The target is a protein-tyrosine-phosphatase from a member of the Endozoicomonadaceae, possibly one domain of a longer protein. Enzymes of this class remove phosphate groups from tyrosine residues.

Target sequence: MIIRVLFVCLGNICRSPTAHGVFVKQIVDAGLSENIHVDSAGTSGWHKGSLPDSRSMEVALAKGYDLSFIRSRQVLLDDYRKQDLILAMDKENLETLRSQCPEEFQQKLGLFLSFVDSVSAREVPDPYYDGDENFEQVLSLIEDGGFALLKHLQKSHASGLCSFPMGA

The binder is a 79-residue minibinder built from three helices.

Starting binder sequence: QLEEQYNYPKKILKKFRKDFKKYLKEKFKEKVKDTDDAEERFKIFKEVEKEFFDSELYKEFLKIDKKFKILRKLKKALQ

Modelled complex:
């Protein structure tokens, strides 16, 4: 059985590509490549076809994450059907997803950082117009989120059902 | 002085990004209030998005954003 995870931010050039690349490496390191499929998309299609932001790629590569295989795409209606978990980087992303998601699939939507017990804000901030140190902060939050998500998926693996910790 | 030249367009662009997200949210809600069909709602969202990206306001944003990217590179090189 394959669990399908989609990371979503606004443009699919900073936050969700970083989550995508980080989680792929975490899955590979855990030996779970045959069990978990990872993808990313944006609520907006404006950057469609673009590589991730060079600042995101630079900070990720320095820590061993290769994002260069990722190209920006917009969330498709079929994603709500095909994906098991659709994880928004922030509340604005989540609101947009909920406004478009068919009612029968709404339970698949939630915040990426909801899996992390110690993060009170539960959002990955948008670094686009901020300094380079914010890209490193974003990467660190995403590493924490990815590890927590992986741990959650390993616990729930036998059921084949994916849910958010807050009773999604 | 470079710091000031960098911070002014940064502030404008951050506000613009916030206003863009608010515009999409409010305009989309207005247009979909009479429909529950997921395919129609998705189509409407893409139409609202296209309308904004075709606007003169967005074209002005792109000019400012281009200048900001140049200033950002310059600021980084001087640090």
């Amino acid at each position: 059985m394959i669990i399908r995870v989609l990371f979503v931010c606004l443009g699919n050039i900073c936050r969700s590509p970083t989550a995508h690349g980080v989680f792929v490496k975490q899955i590979v390191d855990a030996g779970l490549s045959e069990n978990i499929h990872v993808d990313s998309a944006g609520t907006s299609g404006w950057h469609k076809g673009s590589l991730p932001d060079s600042r995101s790629m630079e900070v990720a590569l320095a820590k061993g994450y290769d994002l260069s295989f990722i190209r920006s795409r917009q969330v498709l209606l079929d994603d709500y059907r095909k994906q098991d978990l659709i994880l928004a980087m922030d509340k604005e992303n989540l609101e947009t997803l909920r406004s478009q998601c068919p009612e029968e699939f709404q339970q698949k939507l939630g915040l990426f950082l909801s899996f992390v017990d110690s993060v009170s804000a539960r959002e990955v901030p948008d670094p686009y117009y901020d300094g380079d140190e914010n890209f490193e902060q974003v990467l660190s939050l995403i590493e924490d989120g990815g590890f927590a998500l992986l741990k959650h998926l390993q616990k729930s693996h036998a059921s084949g059902l994916c849910s958010f910790p807050m009773g999604a | 002085q470079l710091e000031e030249q960098y911070n002014y367009p940064k502030k404008i662009l951050k506000k613009f990004r916030k206003d863009f997200k608010k515009y999409l949210k409010e305009k989309f809600k207005e247009k979909v209030k009479d429909t529950d069909d997921a395919e129609e709602r998705f189509k409407i969202f893409k139409e609202v998005e296209k309308e904004f990206f075709d606007s003169e306001l967005y074209k002005e944003f792109l000019k400012i954003d281009k200048k900001f990217k140049i200033l950002r590179k310059l600021k980084k090189a001087l640090q």

Every structure here is a model's output, and every binding effect is a prediction read from those modelled interfaces, not a measurement.

The site on the target mixes loops and helices. Trp46 and Tyr129 offer broad aromatic surfaces, with Leu10 near them. Leu76 and Leu77 form a greasy patch, Glu92 and Glu95 supply negative charge on a helix, and Ser99, Gln100 and Pro102 make a more polar edge. Asp126 and Asp130 flank the tyrosine loop, while Arg55 and Glu58 lie on another helix.

In the starting binder, helix 1 sets Leu13 against the target's Tyr129 and pairs Lys21 and Lys25 with Glu92 and Glu95. Helix 2 places Phe42 on Leu76, Phe53 on Trp46, and Glu49 in hydrogen bonds around Ser44, Gly45 and Gln74. Helix 3 adds Tyr58 at Trp46 and Phe68 at Tyr129. This binder is the first incumbent.

## Design 1: Lys14Arg/Phe53Tyr

Lys14Arg is on helix 1 and Phe53Tyr on helix 2. Computed binding goes down, and the incumbent stays. Arg14 keeps what Lys14 had, contact with the target's Tyr129 and a salt bridge to Asp130. Tyr53 still covers Trp46 and adds hydrogen bonds to Ser44 and to the backbone of Trp46, though the binder's Glu49 loses its packing against Ser44. The contacts don't explain the drop; the extra hydrogen bonds bring no predicted gain.

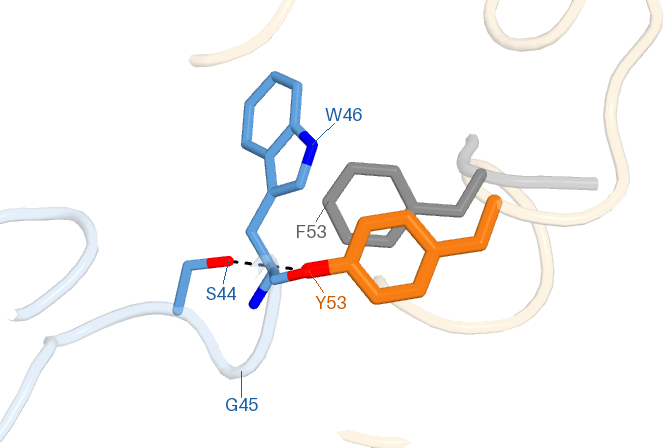
Close-up of Phe53Tyr with the target's Ser44, Gly45 and Trp46; the old side chain is gray, the new one orange and the target's residues blue. These views use one predicted model apiece and draw its polar contacts as dashes; the text follows the consensus of the predictions, so the two can differ.

## Design 2: Arg17Gln/Arg41Asn/Arg72Ile

Three arginines change, one on each helix. By the model, this version is less likely to bind, so none of the edits is kept. Arg17 has a salt bridge with the target's Asp126 and lies against Tyr129; Gln17 keeps a hydrogen bond to Asp126 and reaches Leu10 as well. Asn41 loses Arg41's hydrogen bond to the backbone of Ser99. Ile72 still sits against Arg55, now without a like charge facing it. Relieving that repulsion evidently isn't enough, and the contacts don't say which edit costs most.

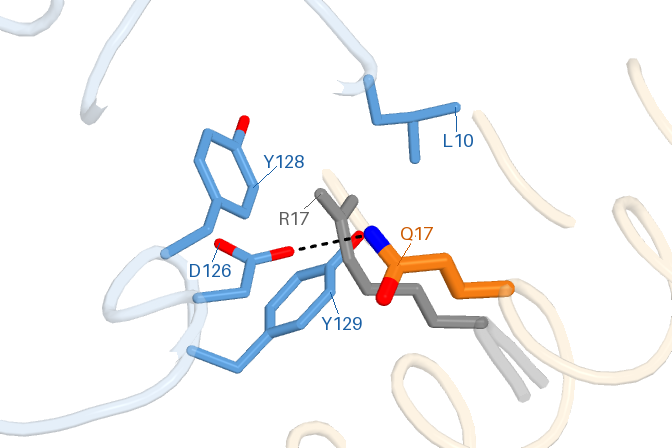
Close-up of Arg17Gln with the target's Leu10, Asp126, Tyr128 and Tyr129.

## Design 3: Tyr58Phe/Arg72Ile

Both edits are on helix 3. Computed binding falls, and the incumbent is unchanged. Phe58 keeps its ring on the target's Trp46 but gives up Tyr58's hydrogen bond to it. Ile72 again rests on Arg55, and Lys76 loses its salt bridge with Asp132. One possible reason is that a greasy side chain suits the charged surroundings of Arg55 poorly, but the two edits can't be separated here.

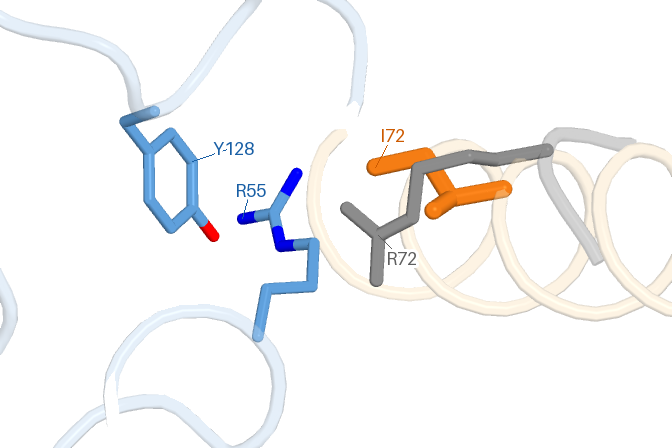
Close-up of Arg72Ile with the target's Arg55 and Tyr128.

## Design 4: Arg17Tyr/Arg72Gln

Helix 1 receives a tyrosine and helix 3 a glutamine. Computed binding holds about level, so the incumbent stays. Tyr17 trades the salt bridge with the target's Asp126 for a hydrogen bond and spreads over Leu10, Trp46 and Tyr129. Gln72 only grazes Arg55, and Lys76 again loses Asp132. Perhaps the aromatic contact gained at 17 offsets the charge given up.

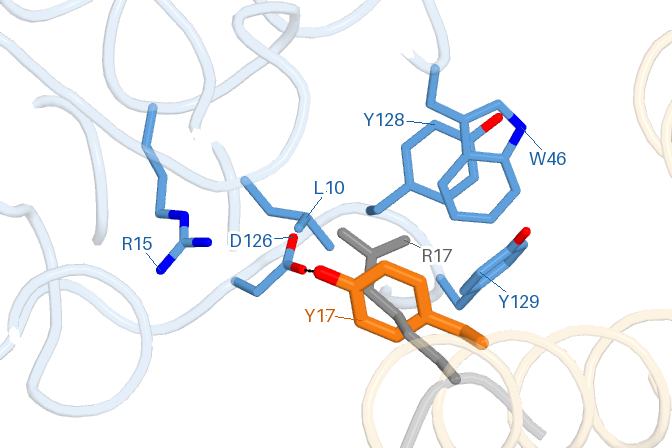
Close-up of Arg17Tyr with the target's Leu10, Arg15, Trp46, Asp126, Tyr128 and Tyr129.

## Design 5: Ala38Arg/Phe45Tyr/Lys69Leu

The first two edits are on helix 2, the third on helix 3. The model makes this design less likely to bind, and all three are dropped. Arg38 gains plenty: hydrogen bonds to the backbone of the target's Arg98 and Ser99, and contact with Gln100, Cys101 and Pro102. Tyr45 stays against Thr96 and Gln100, as Phe45 did. Leu69, however, loses Lys69's hydrogen bond to Tyr128, which a nonpolar side chain cannot replace; that may contribute to the fall.

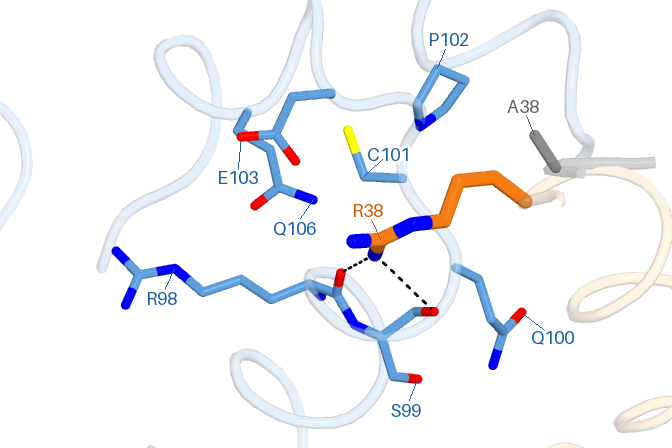
Close-up of Ala38Arg with the target's Arg98, Ser99, Gln100, Cys101, Pro102, Glu103 and Gln106.

## Design 6: Leu13Ile/Tyr58Asp

Leu13Ile is on helix 1 and Tyr58Asp on helix 3. Computed binding drops sharply, and the incumbent remains. The model no longer settles on an interface, so there are no new contacts to read. Before the edits, Leu13 lies on the target's Tyr129 and Tyr58 on Trp46. Asp58 swaps an aromatic ring for a small charged group beside Trp46, a likely part of the problem, though Leu13Ile came with it.

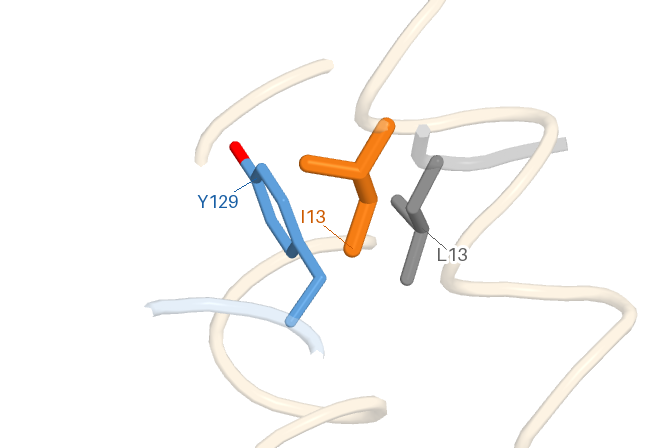
Close-up of Leu13Ile with the target's Tyr129.

## Design 7: Glu49Tyr/Arg72Glu

Glu49Tyr is on helix 2 and Arg72Glu on helix 3. Predicted binding collapses, and neither edit is retained. Again the model offers no dependable placement. In the incumbent, Glu49 hydrogen-bonds the target's Ser44, Gln74 and the backbone of Gly45, while Arg72 faces the like-charged Arg55. Glu72 should suit Arg55 on charge alone, so suspicion falls on losing the compact, polar Glu49, but nothing here isolates it.

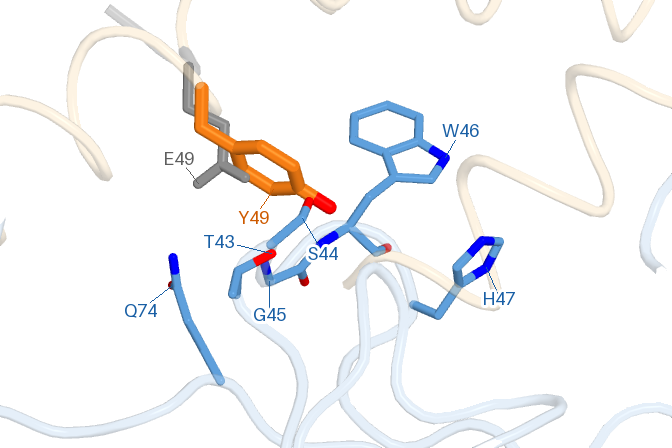
Close-up of Glu49Tyr, laid onto the earlier design's pose, with the target's Thr43, Ser44, Gly45, Trp46, His47 and Gln74.

## Design 8: Ala38Leu/Glu39Met

These neighbours on helix 2 both become larger and greasier, or lose charge. Computed binding plunges, and the incumbent stands. No reliable interface emerges. Ala38 had rested on the target's Pro102 and Glu39 on Leu77. A bulkier side chain at 38 may be hard to accommodate, but Glu39Met could equally be responsible.

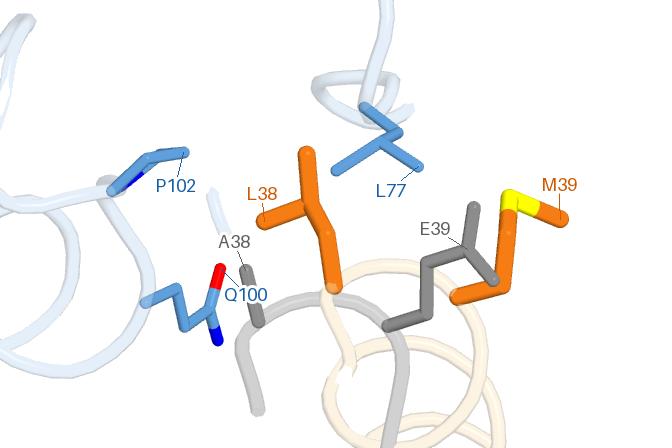
Close-up of Ala38Leu and Glu39Met with the target's Leu77, Gln100 and Pro102.

## Design 9: Lys10Arg/Phe45Tyr/Lys46Gln

Lys10Arg is on helix 1, the other two on helix 2. Computed binding goes up, and all three edits are carried forward in a new incumbent. Lys10 had only skimmed the target's Tyr129 and Asp130; Arg10 lies firmly on Tyr129 and hydrogen-bonds its backbone. Tyr45 keeps Phe45's contacts with Thr96 and Gln100, and Gln46 touches Gln74 as lightly as Lys46 did. The clearest change is at Arg10, which may account for part of the gain.

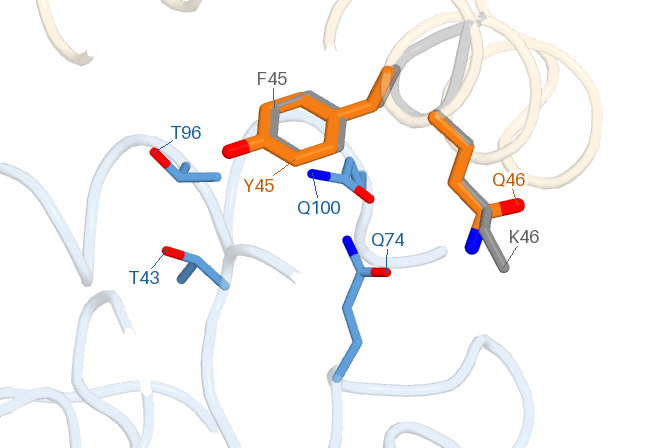
Close-up of Phe45Tyr and Lys46Gln with the target's Thr43, Gln74, Thr96 and Gln100.

## Design 10: Pro9Val/Arg17Met

Both edits are on helix 1. The model rates this design more likely to bind, and it becomes the incumbent with both edits in place. Residue 9 has no lasting contact with the target before or after. Arg17 gives up its salt bridge with Asp126, and Met17 lies against Trp46 and Tyr129 instead; Phe42 also reaches Val75. An uncharged, greasy side chain plausibly suits those two aromatic residues, though a contribution from Val9 can't be excluded.

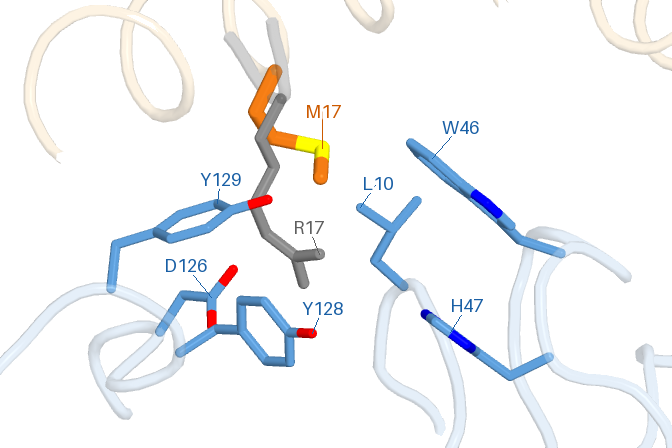
Close-up of Arg17Met with the target's Leu10, Trp46, His47, Asp126, Tyr128 and Tyr129.

## Design 11: Lys25Arg/Lys29Arg

Two lysines on helix 1 become arginines. Predicted binding is essentially unchanged, so the incumbent keeps its lysines. Arg25 loses Lys25's salt bridge with the target's Glu95 and merely brushes Glu92 and Glu95, while Arg29 picks up a salt bridge to Glu95 that Lys29 lacked. The positive charge seems to have been handed from one position to the other.

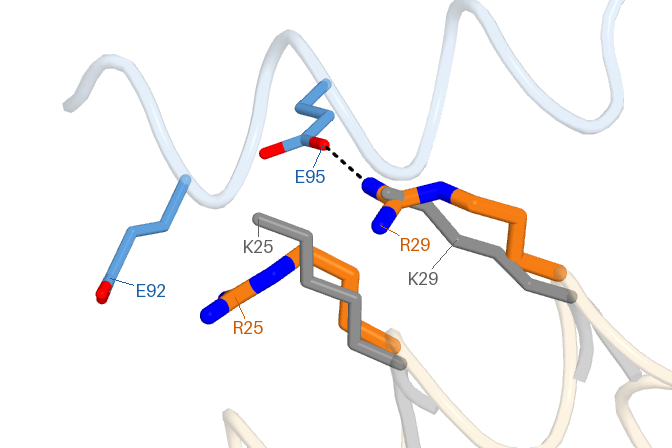
Close-up of Lys25Arg and Lys29Arg with the target's Glu92 and Glu95.

## Design 12: Arg41Lys/Phe53Leu

Both edits are on helix 2. Computed binding stays about where it was, and neither is adopted. Lys41 loses Arg41's hydrogen bond to the backbone of the target's Ser99 and only skims that residue. Leu53 still covers Trp46, which suggests that a nonpolar side chain can serve there without an aromatic ring.

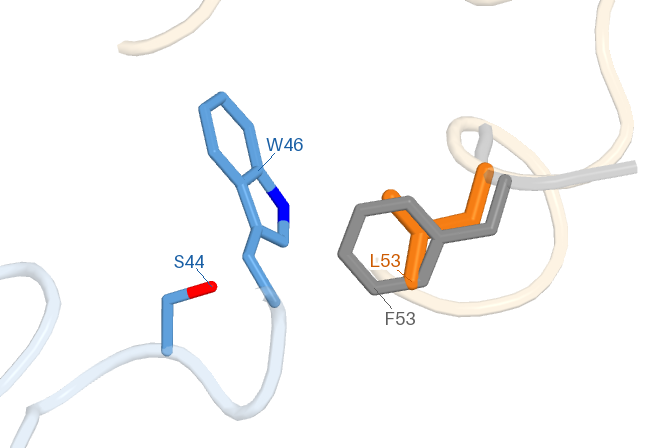
Close-up of Phe53Leu with the target's Ser44 and Trp46.

## Design 13: Lys21His/Phe42Leu/Lys69Val

One edit falls on each helix. Computed binding declines, and the incumbent holds. His21 exchanges Lys21's salt bridge with the target's Glu92 for looser contact with Glu92 and Leu10. Leu42 stays on Leu76 and Leu77 but loses Val75, and Val69 loses a faint touch on Tyr128. Asp65 gains a hydrogen bond to Tyr129. The smaller Leu42 probably covers the greasy patch less well, one of several possible costs.

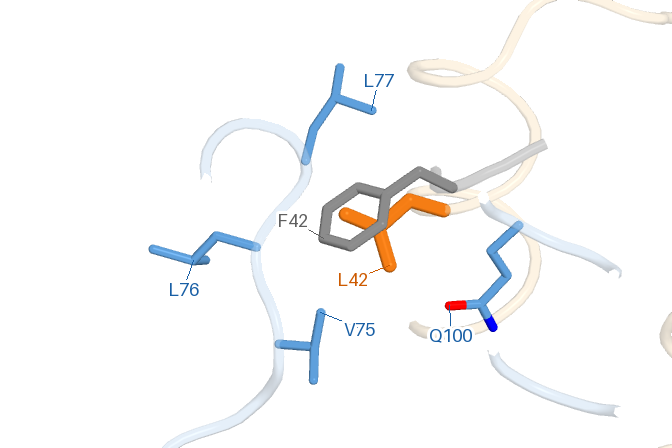
Close-up of Phe42Leu with the target's Val75, Leu76, Leu77 and Gln100.

## Design 14: Phe20Trp/Phe28Leu/Lys29Asp/Arg41Ser

Three edits are on helix 1 and one on helix 2. The model finds this design less likely to bind, and none is kept. Trp20 remains on the target's Trp46 and adds Leu10, but Leu28 loses Phe28's light touch on Ser99 and Gln100, and Ser41 loses the hydrogen bond to Ser99's backbone. Elsewhere, Phe42 leaves Val75 and Glu49 loses Gly45's backbone, while Asp65 gains a hydrogen bond to Tyr128. Asp29 touches nothing, yet a negative charge on the helix that faces Glu92 and Glu95 may be unhelpful.

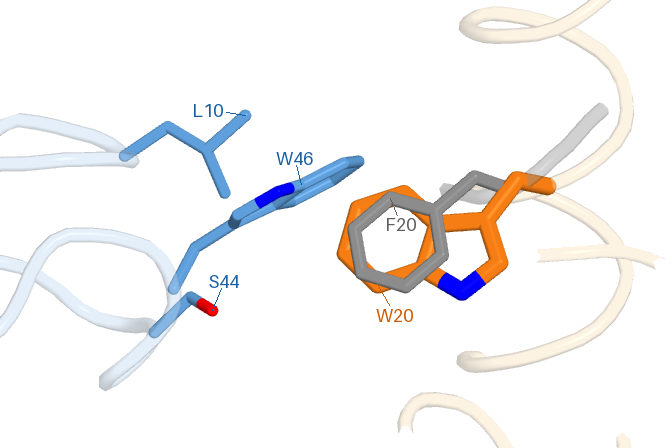
Close-up of Phe20Trp with the target's Leu10, Ser44 and Trp46.

## Design 15: Ala38Gly/Phe53Met/Tyr58Phe/Phe68Tyr

Two edits are on helix 2 and two on helix 3. Computed binding rises, and all four pass into the new incumbent. Gly38 just grazes the target's Gln100 and Pro102. Met53 covers Gly45 as well as Trp46, and Phe58 stays on Trp46 without Tyr58's hydrogen bond. Tyr68 keeps Tyr129, adds Tyr128 and hydrogen-bonds its backbone. Phe42 now also meets Tyr80 and Gln100, and Tyr45 hydrogen-bonds the backbone of Thr43. Tyr68's added polar contact may help, but the four edits share the credit.

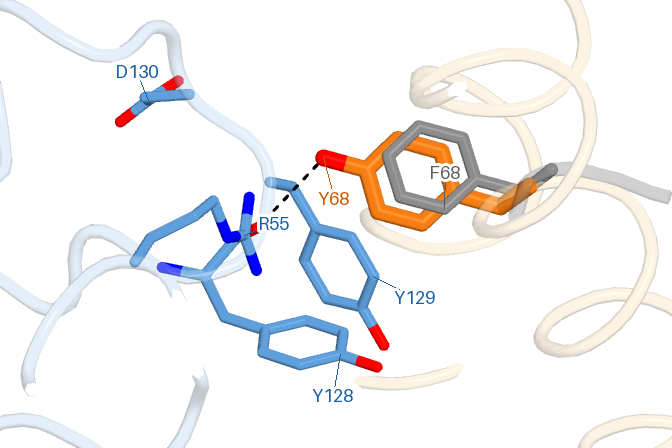
Close-up of Phe68Tyr with the target's Arg55, Tyr128, Tyr129 and Asp130.

## Design 16: Arg10Pro/Tyr45Leu/Gln46Asn

The edits return to positions 10, 45 and 46. Computed binding falls steeply, and the incumbent stays. Pro10 still meets the target's Tyr129 but loses Arg10's hydrogen bond to its backbone and the salt bridge with Asp130. Leu45 loses Thr96 and the hydrogen bond to Thr43's backbone. Asn46 brushes Gln74 alone. Phe42 also leaves Tyr80, and Tyr68 loses its hydrogen bond to Tyr128's backbone. Replacing polar side chains with nonpolar ones at 10 and 45 is a likely cause, without showing which matters more.

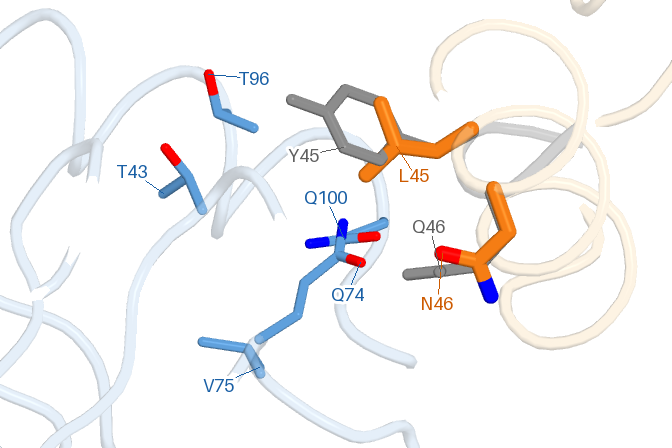
Close-up of Tyr45Leu and Gln46Asn with the target's Thr43, Gln74, Val75, Thr96 and Gln100.

## Design 17: Leu24Ile/Arg41Asn/Phe61Met

One edit falls on each helix. Predicted binding barely moves, and the incumbent is retained. Asn41 loses Arg41's hydrogen bonds to the backbone of the target's Ser99 and Cys101, only brushing Ser99 and Gln100. Ile24 and Met61 lose faint touches on Trp46 and Tyr129. Phe42 also loses Tyr80, and Tyr45 loses Thr43's backbone. The model seems to treat these contacts as dispensable, at least in this combination.

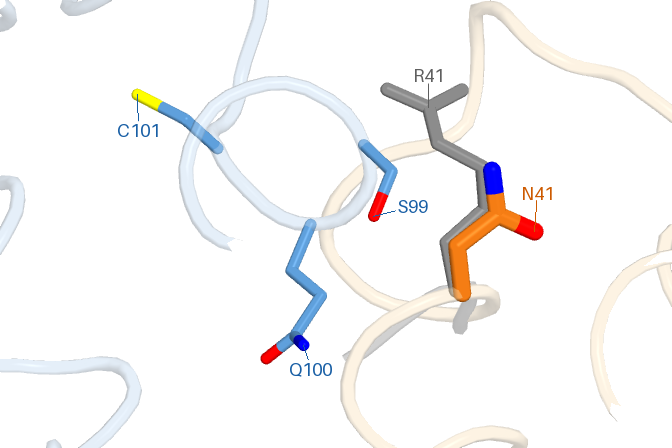
Close-up of Arg41Asn with the target's Ser99, Gln100 and Cys101.

## The best design

The best design overall is design 15, which carries Pro9Val, Lys10Arg, Arg17Met, Ala38Gly, Phe45Tyr, Lys46Gln, Phe53Met, Tyr58Phe and Phe68Tyr relative to the start. Its computed binding is far stronger than the starting binder's, and the model is confident of its interface.

Final binder sequence: QLEEQYNYVRKILKKFMKDFKKYLKEKFKEKVKDTDDGEERFKIYQEVEKEFMDSELFKEFLKIDKKYKILRKLKKALQ

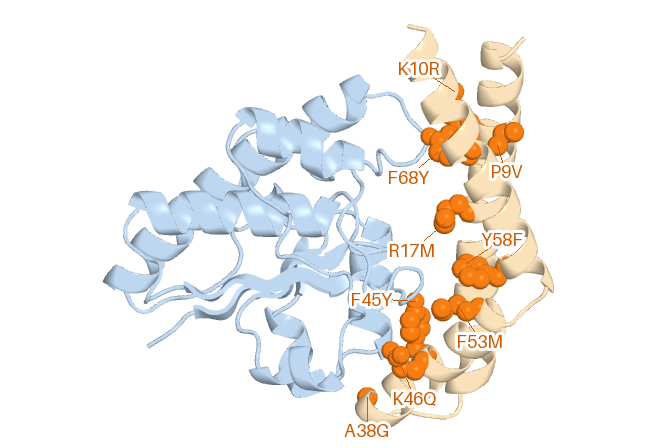
The whole final complex, with the target pale blue, the binder pale orange and the side chains that differ from the start shown as orange spheres.

## What this target wants from a binder

The predictions favor a nonpolar cover over the target's Trp46 and Tyr129. In the best design, Met17, Phe20, Met53 and Phe58 cover Trp46, and Leu13 and Met17 meet Tyr129. Position 53 tolerates leucine or methionine, whereas tyrosine came with a decline. At 58 an aromatic ring looks useful, and aspartate looks risky. Phe42 belongs on the patch around Leu76 and Leu77, where leucine came with a loss.

Around that core, polarity and charge matter. Arg10 and Tyr68 suit the tyrosine loop, and Tyr45 the edge near Thr96 and Gln100. Lys21 and Lys25 answer Glu92 and Glu95, and Glu49 serves the loop around Gly45. Position 38 appears to want something small: glycine sits in the best design, while arginine and leucine both came in designs that declined. Position 41 is more forgiving, since lysine and asparagine each appeared in a design that held level.

What to avoid follows, with the caution that nearly every edit was tested in company: acid at 58, tyrosine at 49, proline at 10, bulk at 38, and greasy replacements for Lys69 or Arg72.